# A nanobody against a *Streptomyces* peptidoglycan-binding domain protein, change by change

The target is a peptidoglycan-binding domain-containing protein from *Streptomyces*; the sequence shown may be one domain of it.

Target sequence: MLDSNDHRYSRATALWQLFLQAQGYYDGSIDCDFGPQTTAATAAFQRDFHLEDDGSAGPATLSVADDFLGDEGNNRDIGVYGQVAWIEIFRRVNGVYYGWINGAWRSASYTSSAGCA

Starting binder, a nanobody, with residues numbered sequentially along the chain: QVQLVESGGGSVQAGGSLRLSCAASGTDERIYLAGWFRQAPGKEREGVAALYVPHDITYYADSVKGRFTVSLDNAKNTVYLQMNSLKPEDTALYYCAASTKPSRRHLRPNSYDYWGQGTQVTVSA

Structure prediction before any mutation:
């Protein structure tokens, strides 16, 4: 669960912002802050898939988003089907997810916002 | 390669019904989008109805909402378009389309990689 109350300031939020940006819902900085702009982008994604548009990235929302991720077959690189193109902005190494956050590969974290804008 | 074969087109009087079928074959890749498009002479191809397959979510153009229903029979790998209360302005060449990629733009032709040959629907006044 990610929203303005749950893991608001985290690199997990940054990975979600990267996904929303790839889909064209979010044009803000990758600031790891689940603020009003990220909340609105989340709700817009939810509406396009007929989900409850509460702006909270819960299990149902993340399950739809997962459809857009693709494994490159090398046990590391994960691409995203974006608005117009396939974009390789995620990785998974030994069960840990990484995103291309502000010029570097940074691990997901529910408690750290290091590396954020 | 996904191959799509439409059937069920024909002529009908206004107020009538038709059911279009689209049989898919030729791949073991997952289908994420299945959609119906139409094109009248001199007009651009437009989205009519679409199905986001993994979550069984349907989308309709405003002009057909409440009259048309898109559905999928997984056992037959076949997508249907039930068209009720047909109007002369529904006259067009109807295309089935599919994508093996997800997209948030369900009624846009550019979201679809595979297309059928089209089947003519003619609705007389």
């Amino acid at each position: 669960m990610l929203d303005s109350n749950d893991h608001r300031y985290s690199r997990a939020t940054a990975l979600w912002q990267l996904f929303l940006q790839a889909q064209g819902y979010y044009d803000g900085s990758i600031d790891c802050d689940f603020g009003p702009q990220t909340t609105a982008a989340t709700a817009a994604f939810q509406r396009d898939f007929h989900l409850e548009d509460d702006g909270s990235a819960g299990p149902a929302t993340l399950s739809v988003a997962d459809d857009f991720l693709g494994d490159e077959g090398n046990n590391r690189d994960i691409g995203v089907y974006g608005q117009v193109a396939w974009i390789e902005i995620f990785r998974r190494v030994n069960g840990v997810y990484y995103g291309w956050i502000n010029g570097a590969w940074r691990s997901a974290s529910y408690t750290s916002s290091a590396g954020c804008a | 390669q996904v191959q799509l074969v439409e059937s069920g087109g024909g002529s009908v009087q206004a107020g009538g019904s038709l059911r279009l079928s689209c049989a898919a074959s030729g791949t073991d890749e997952r289908i994420y989008l299945a959609g119906w498009f139409r094109q009248a002479p001199g007009k651009e191809r437009e989205g009519v109805a679409a199905l986001y397959v993994p979550h069984d979510i349907t989308y309709y153009a405003d002009s057909v909402k409440g009259r048309f229903t898109v559905s999928l029979d997984n056992a037959k790998n076949t997508v249907y378009l039930q068209m009720n209360s047909l109007k002369p302005e529904d006259t067009a060449l109807y295309y089935c389309a599919a994508s093996t990629k997800p997209s948030r733009r369900h009624l846009r032709p550019n979201s679809y990689d595979y297309w059928g040959q089209g089947t003519q629907v003619t609705v007389s006044a």

Every structure and every outcome described here is computed by a model, not measured in an experiment, so whether any of these designs really binds is unknown.

## The second loop and the tip of the third

Trial 1 makes three changes to the parent sequence, the best design so far: I57L and T58D in CDR2, and P102A in CDR3. In comparison to the parent sequence, the binder carrying I57L, T58D and P102A shows a predicted loss of affinity for the target. In the parent, the binder's I57 lies against the target's F49 and H50, and P102 sits against F68 and Y81. L57 keeps F49 but loses H50, while A102 gives up Y81 for D67. Position 58 only grazes H50 either way. Alanine's smaller side chain may cover less of the target's aromatic surface, but the three changes are not separated. The parent stays as it was.

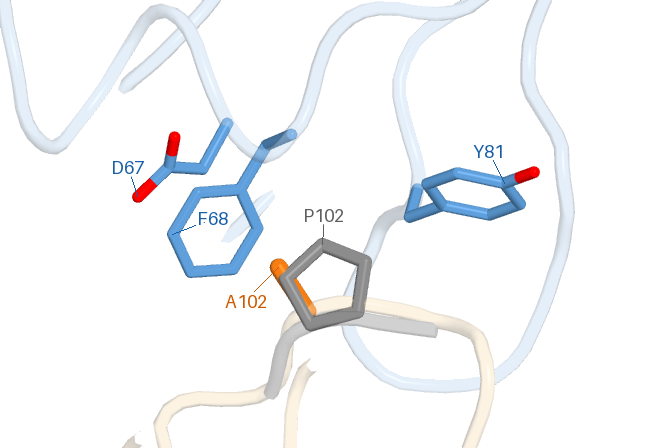
Close-up of P102A near target residues D67, F68 and Y81, with the old side chain in gray, the new one in orange and the target's residues in blue. Only one of the repeated predictions is pictured each time, with dashes for its possible hydrogen bonds; a bond that most other predictions lack is treated as absent in the text.

## The third loop, facing F49 and Y81

Trial 2 makes two changes in CDR3, S103Y and H106Q. The S103Y, H106Q variant, modelled in complex with the target, is seemingly a far weaker binder. In the parent, S103 lightly touches the target's F49 and F68, and H106 rests on F49. The model finds no reliable placement for the variant, so contacts cannot explain the drop or divide it between the two changes. Neither is kept.

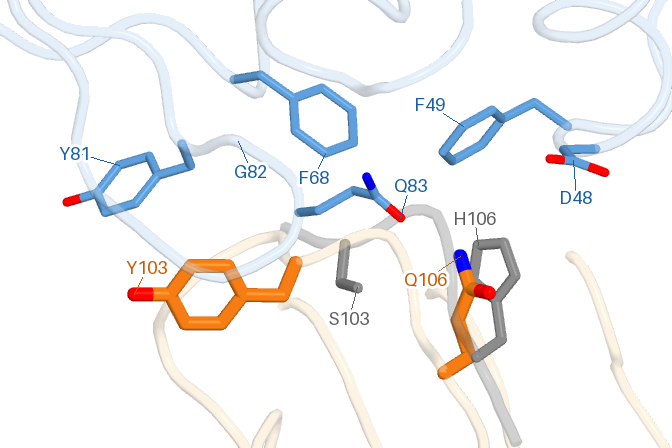
Close-up of S103Y and H106Q, with target residues D48, F49, F68, Y81, G82 and Q83.

Trial 3 makes a single change in CDR3, K101R. The K101R variant is thought to leave this binder just as able to bind the target. K101 lies along the target's Y81, and R101 does the same. Both side chains are long and positively charged, which probably explains why one can stand in for the other. The parent sequence keeps its lysine.

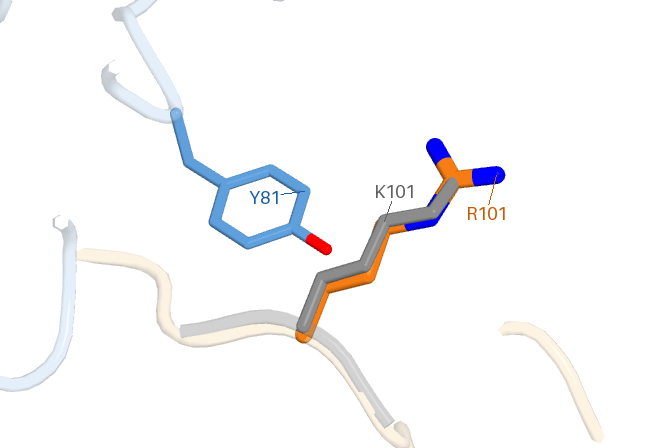
Close-up of K101R beside target residue Y81.

Trial 4 combines K101R with a second CDR3 change, R105K. By prediction, the binder bearing K101R and R105K engages the target about as tightly as the parent sequence does. R101 again covers Y81. R105 makes only slight contact with the target's Q83, and K105 has no lasting contact at all. Both changes preserve positive charge, in keeping with the flat result. The parent is unchanged.

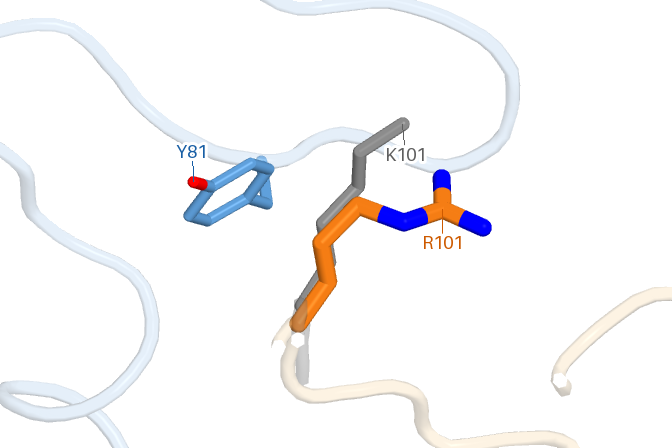
Close-up of K101R, from the variant that also carries R105K, beside target residue Y81.

Trial 5 makes three changes in CDR3: K101V, P102V and R105L. In comparison to the parent sequence, the binder carrying K101V, P102V and R105L shows a large predicted loss of affinity for the target. The parent's K101 and P102 both lie against Y81, and P102 also meets F68. No dependable placement emerges for the variant. Valine is much shorter than lysine and may cover Y81 poorly, though the trial cannot say which change matters most. None is carried forward.

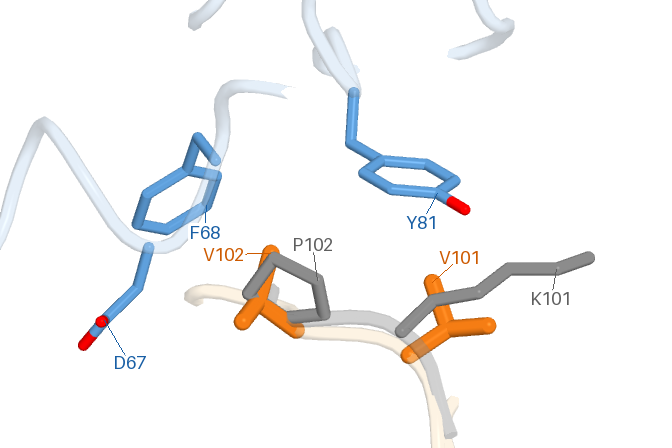
Close-up of K101V and P102V, with target residues D67, F68 and Y81.

Trial 6 makes three changes in CDR3: S99A, K101R and S103Y. The S99A, K101R, S103Y variant, modelled in complex with the target, is seemingly a stronger binder. Position 99 has no lasting target contact before or after. R101 stays against Y81 and adds a hydrogen bond to the backbone of the target's G82. Y103 lightly touches F49, F68 and now Q83. Nearby, the binder's R104 gains a hydrogen bond to Y25 but no longer lies on F49. Since K101R alone makes no difference in trial 3, the gain probably needs at least one of the other changes, and which one is not resolved. All three enter the parent sequence.

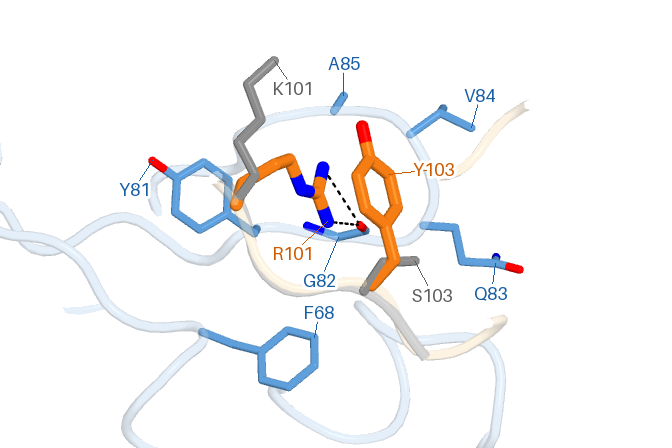
Close-up of K101R and S103Y, with target residues F68, Y81, G82, Q83, V84 and A85.

## The first loop, and the second against F49 and H50

Trial 7 changes R30N in CDR1 and I57Q in CDR2. The R30N, I57Q variant is thought to leave this binder far less able to bind the target. R30 has no lasting target contact in the parent, whereas I57 rests on F49 and H50. The variant's own placement is unreliable. Glutamine is polar, and probably a poorer match than isoleucine for the ring of F49, though R30N may contribute too. The parent keeps R30 and I57.

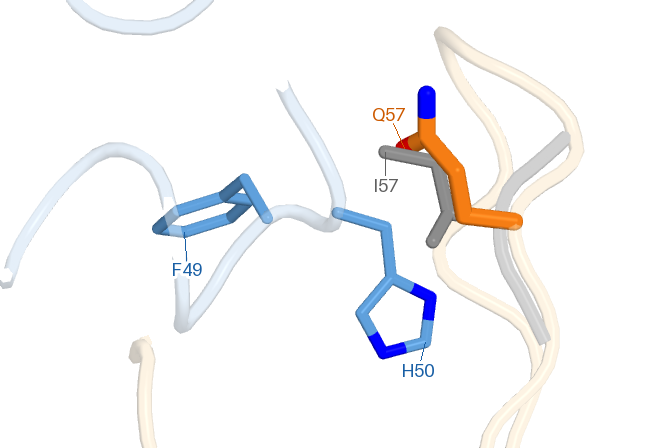
Close-up of I57Q, laid onto the earlier design's pose, with target residues F49 and H50.

Trial 8 changes E29V in CDR1 and H106Q in CDR3. By prediction, the binder bearing E29V and H106Q engages the target more tightly than the parent sequence does. Position 29 has no lasting target contact before or after. H106 rests on F49, while Q106 makes only slight contact with D48 and F49. The contacts do not explain the improvement, and the two changes are not separated. Both join the parent sequence.

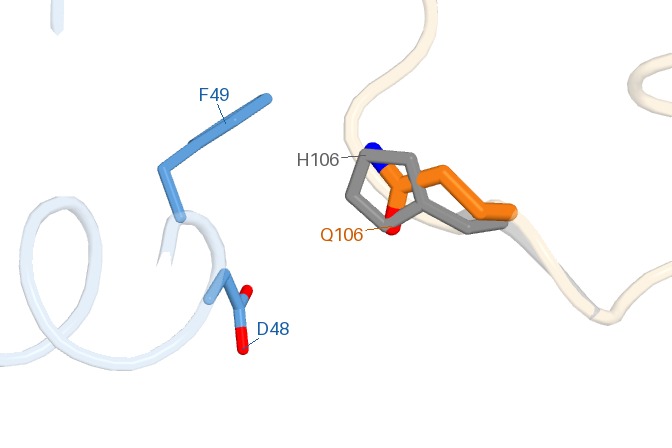
Close-up of H106Q, with target residues D48 and F49.

Trial 9 changes I57V and Y59F in CDR2, and Y103R in CDR3. In comparison to the parent sequence, the binder carrying I57V, Y59F and Y103R shows a large predicted loss of affinity for the target. In the parent, I57 covers F49 and H50, the side chain of Y59 hydrogen-bonds to the backbone of D48 while resting on H50, and Y103 brushes F49, F68 and Q83. The variant has no trustworthy placement. Phenylalanine lacks tyrosine's hydroxyl and cannot replace the Y59 hydrogen bond, which may be part of the cost. The parent stays.

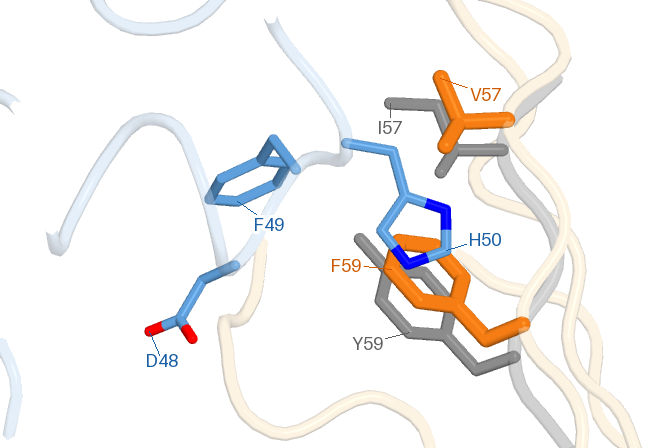
Close-up of I57V and Y59F, with target residues D48, F49 and H50.

## The charged stretch around D48

Trial 10 changes H55I in CDR2 and R104V in CDR3. The H55I, R104V variant, modelled in complex with the target, is seemingly a far weaker binder. H55 sits against S63 and V64 and hydrogen-bonds to D67; I55 only skims F49 and V64. R104 pairs its charge with D48, hydrogen-bonds to Y25 and to the backbone of Q23, and lies on Y25. V104 nestles among Q23, Y25, F49 and F68 instead. A new salt bridge from the binder's R105 to D48 does not rescue the prediction. Isoleucine and valine side chains can form neither hydrogen bonds nor salt bridges, a likely reason for the loss. Neither change is kept.

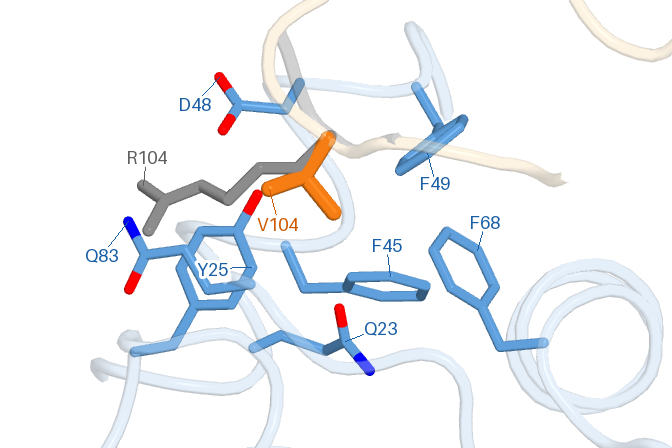
Close-up of R104V, with target residues Q23, Y25, F45, D48, F49, F68 and Q83.

Trial 11 makes one change in CDR1, L33A. The L33A variant is thought to leave this binder better able to bind the target. Position 33 has no lasting target contact with either side chain. Elsewhere, R105 gains a salt bridge with D48 and R104 loses its hydrogen bond to Y25. Because the change stands alone, the predicted gain belongs to it, but the contacts do not show how it arises. A33 enters the parent sequence.

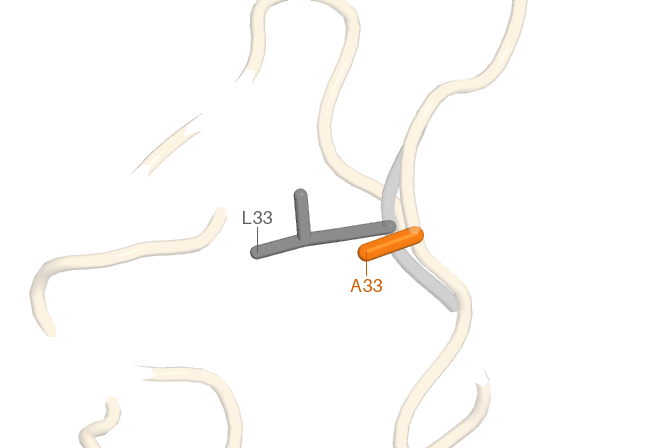
Close-up of L33A, where no target residue is close enough to be drawn.

Trial 12 makes one change in CDR3, R105P. By prediction, the binder bearing R105P engages the target far less tightly than the parent sequence does. The parent's R105 lies against D48 and forms a salt bridge with it. With P105 the model no longer settles on a dependable placement. Proline restricts the backbone, which may disturb the loop's shape. The parent keeps R105.

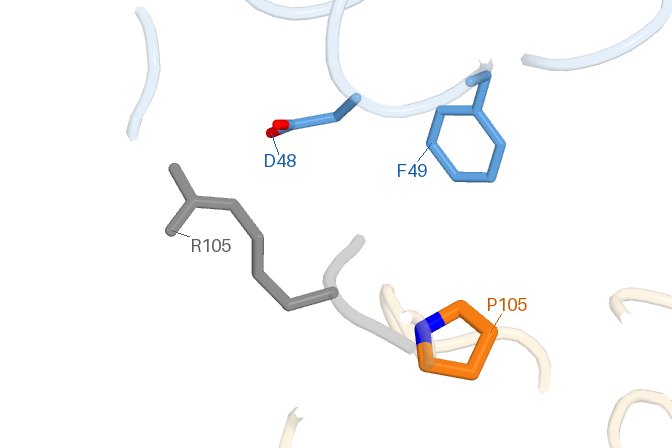
Close-up of R105P, laid onto the earlier design's pose, with target residues D48 and F49.

## The surface around D67

Trial 13 changes P54L in CDR2 and P102A in CDR3. In comparison to the parent sequence, the binder carrying P54L and P102A shows a large predicted loss of affinity for the target. P54 rests on D67, and L54 scarcely reaches it. P102 covers F68 and Y81, while A102 meets D67 and F68. The variant gains contact between the binder's Y32 and D67, and a hydrogen bond from R104 to Y25, yet still falls well short. The reduced cover on Y81 may contribute, but the two changes remain entangled. The parent is unchanged.

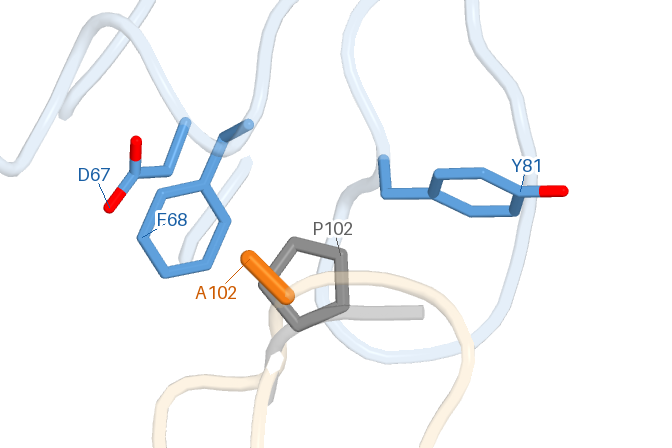
Close-up of P102A, with target residues D67, F68 and Y81.

Trial 14 makes two changes in CDR2, Y52Q and P54D. The Y52Q, P54D variant, modelled in complex with the target, is seemingly a far weaker binder. Y52 lies against F49 and D67 and hydrogen-bonds to D67, with P54 also on D67. The variant's placement is unreliable. An aspartate at 54 would put negative charge near the target's own negative D67, a plausible source of repulsion, though Y52Q may matter as much. Neither change is kept.

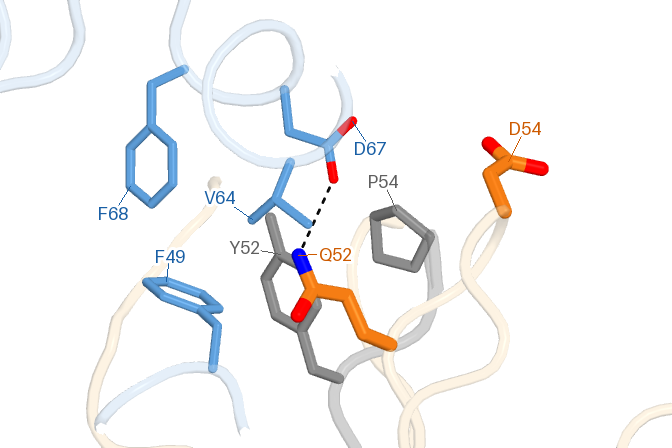
Close-up of Y52Q and P54D, with target residues F49, V64, D67 and F68.

Trial 15 makes one change in CDR3, R105Y. The R105Y variant is thought to leave this binder about as able to bind the target. Y105 gives up the salt bridge with D48 and makes only slight contact there, while R104 gains a hydrogen bond to Y25. That new bond may offset the lost charge pair. The parent sequence keeps its arginine.

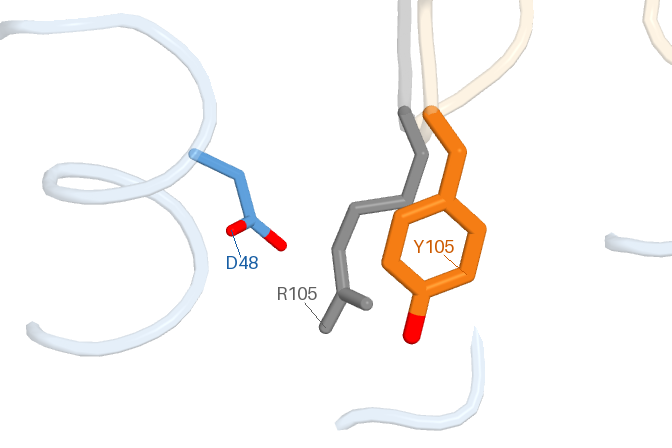
Close-up of R105Y beside target residue D48.

Trial 16 changes Y52F in CDR2, with R101K and Y103S in CDR3. By prediction, the binder bearing Y52F, R101K and Y103S engages the target less tightly than the parent sequence does. F52 keeps F49 but loses D67, including the hydrogen bond. K101 stays on Y81 without the bond to G82's backbone, and S103 no longer reaches Q83. A new salt bridge between the binder's R30 and D67, and R104's contact with F49, do not make up the difference. Phenylalanine's missing hydroxyl fits the loss at D67, but the three changes cannot be ranked. The parent stays.

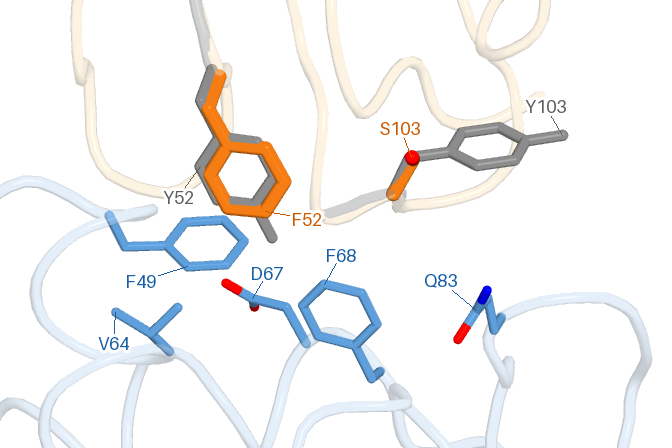
Close-up of Y52F and Y103S, with target residues F49, V64, D67, F68 and Q83.

## The complete interface

The best design overall is the parent sequence as it stands after trial 11. It differs from the start by E29V, L33A, S99A, K101R, S103Y and H106Q, and is predicted to bind far better.

Final binder: QVQLVESGGGSVQAGGSLRLSCAASGTDVRIYAAGWFRQAPGKEREGVAALYVPHDITYYADSVKGRFTVSLDNAKNTVYLQMNSLKPEDTALYYCAAATRPYRRQLRPNSYDYWGQGTQVTVSA

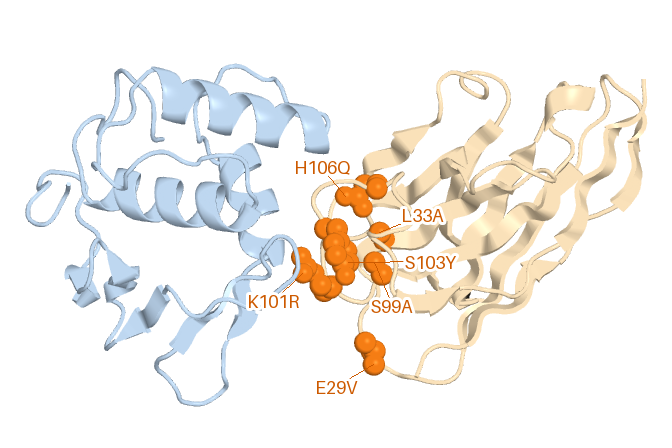
The whole final complex, with the target in pale blue, the binder in pale orange and the side chains that differ from the start as orange spheres.

## What this target wants from a binder

In CDR2, the predictions favor tyrosine at 52, for F49 and a hydrogen bond to D67, and proline at 54. They favor histidine at 55, isoleucine at 57 against F49 and H50, and tyrosine at 59 for the backbone of D48. Every replacement tried at these positions loses, but always alongside another change, so each preference is probable rather than proven. Negative charge near D67 looks best avoided.

In CDR3, a long, positively charged side chain suits 101, beside Y81. Lysine and arginine are interchangeable there when tested alone. Proline is favored at 102, since alanine and valine appear only in losing combinations. Arginine at 104 is favored for its hydrogen bond to the backbone of Q23 and its contact with Y25; its one replacement, valine, loses badly together with H55I. At 105, arginine can pair with D48, but tyrosine does about as well, so the charge seems dispensable. Proline there is the clearest thing to avoid, because it fails alone.

Some preferences depend on their surroundings. Tyrosine at 103 and glutamine at 106 do badly together in the starting design, yet both belong to the best one. Away from the target, alanine at 33 is favored on its own evidence, while valine at 29 and alanine at 99 are supported only in company. The predictions therefore favor keeping the contacts to F49, D67 and Y81 while also testing positions that never touch the target.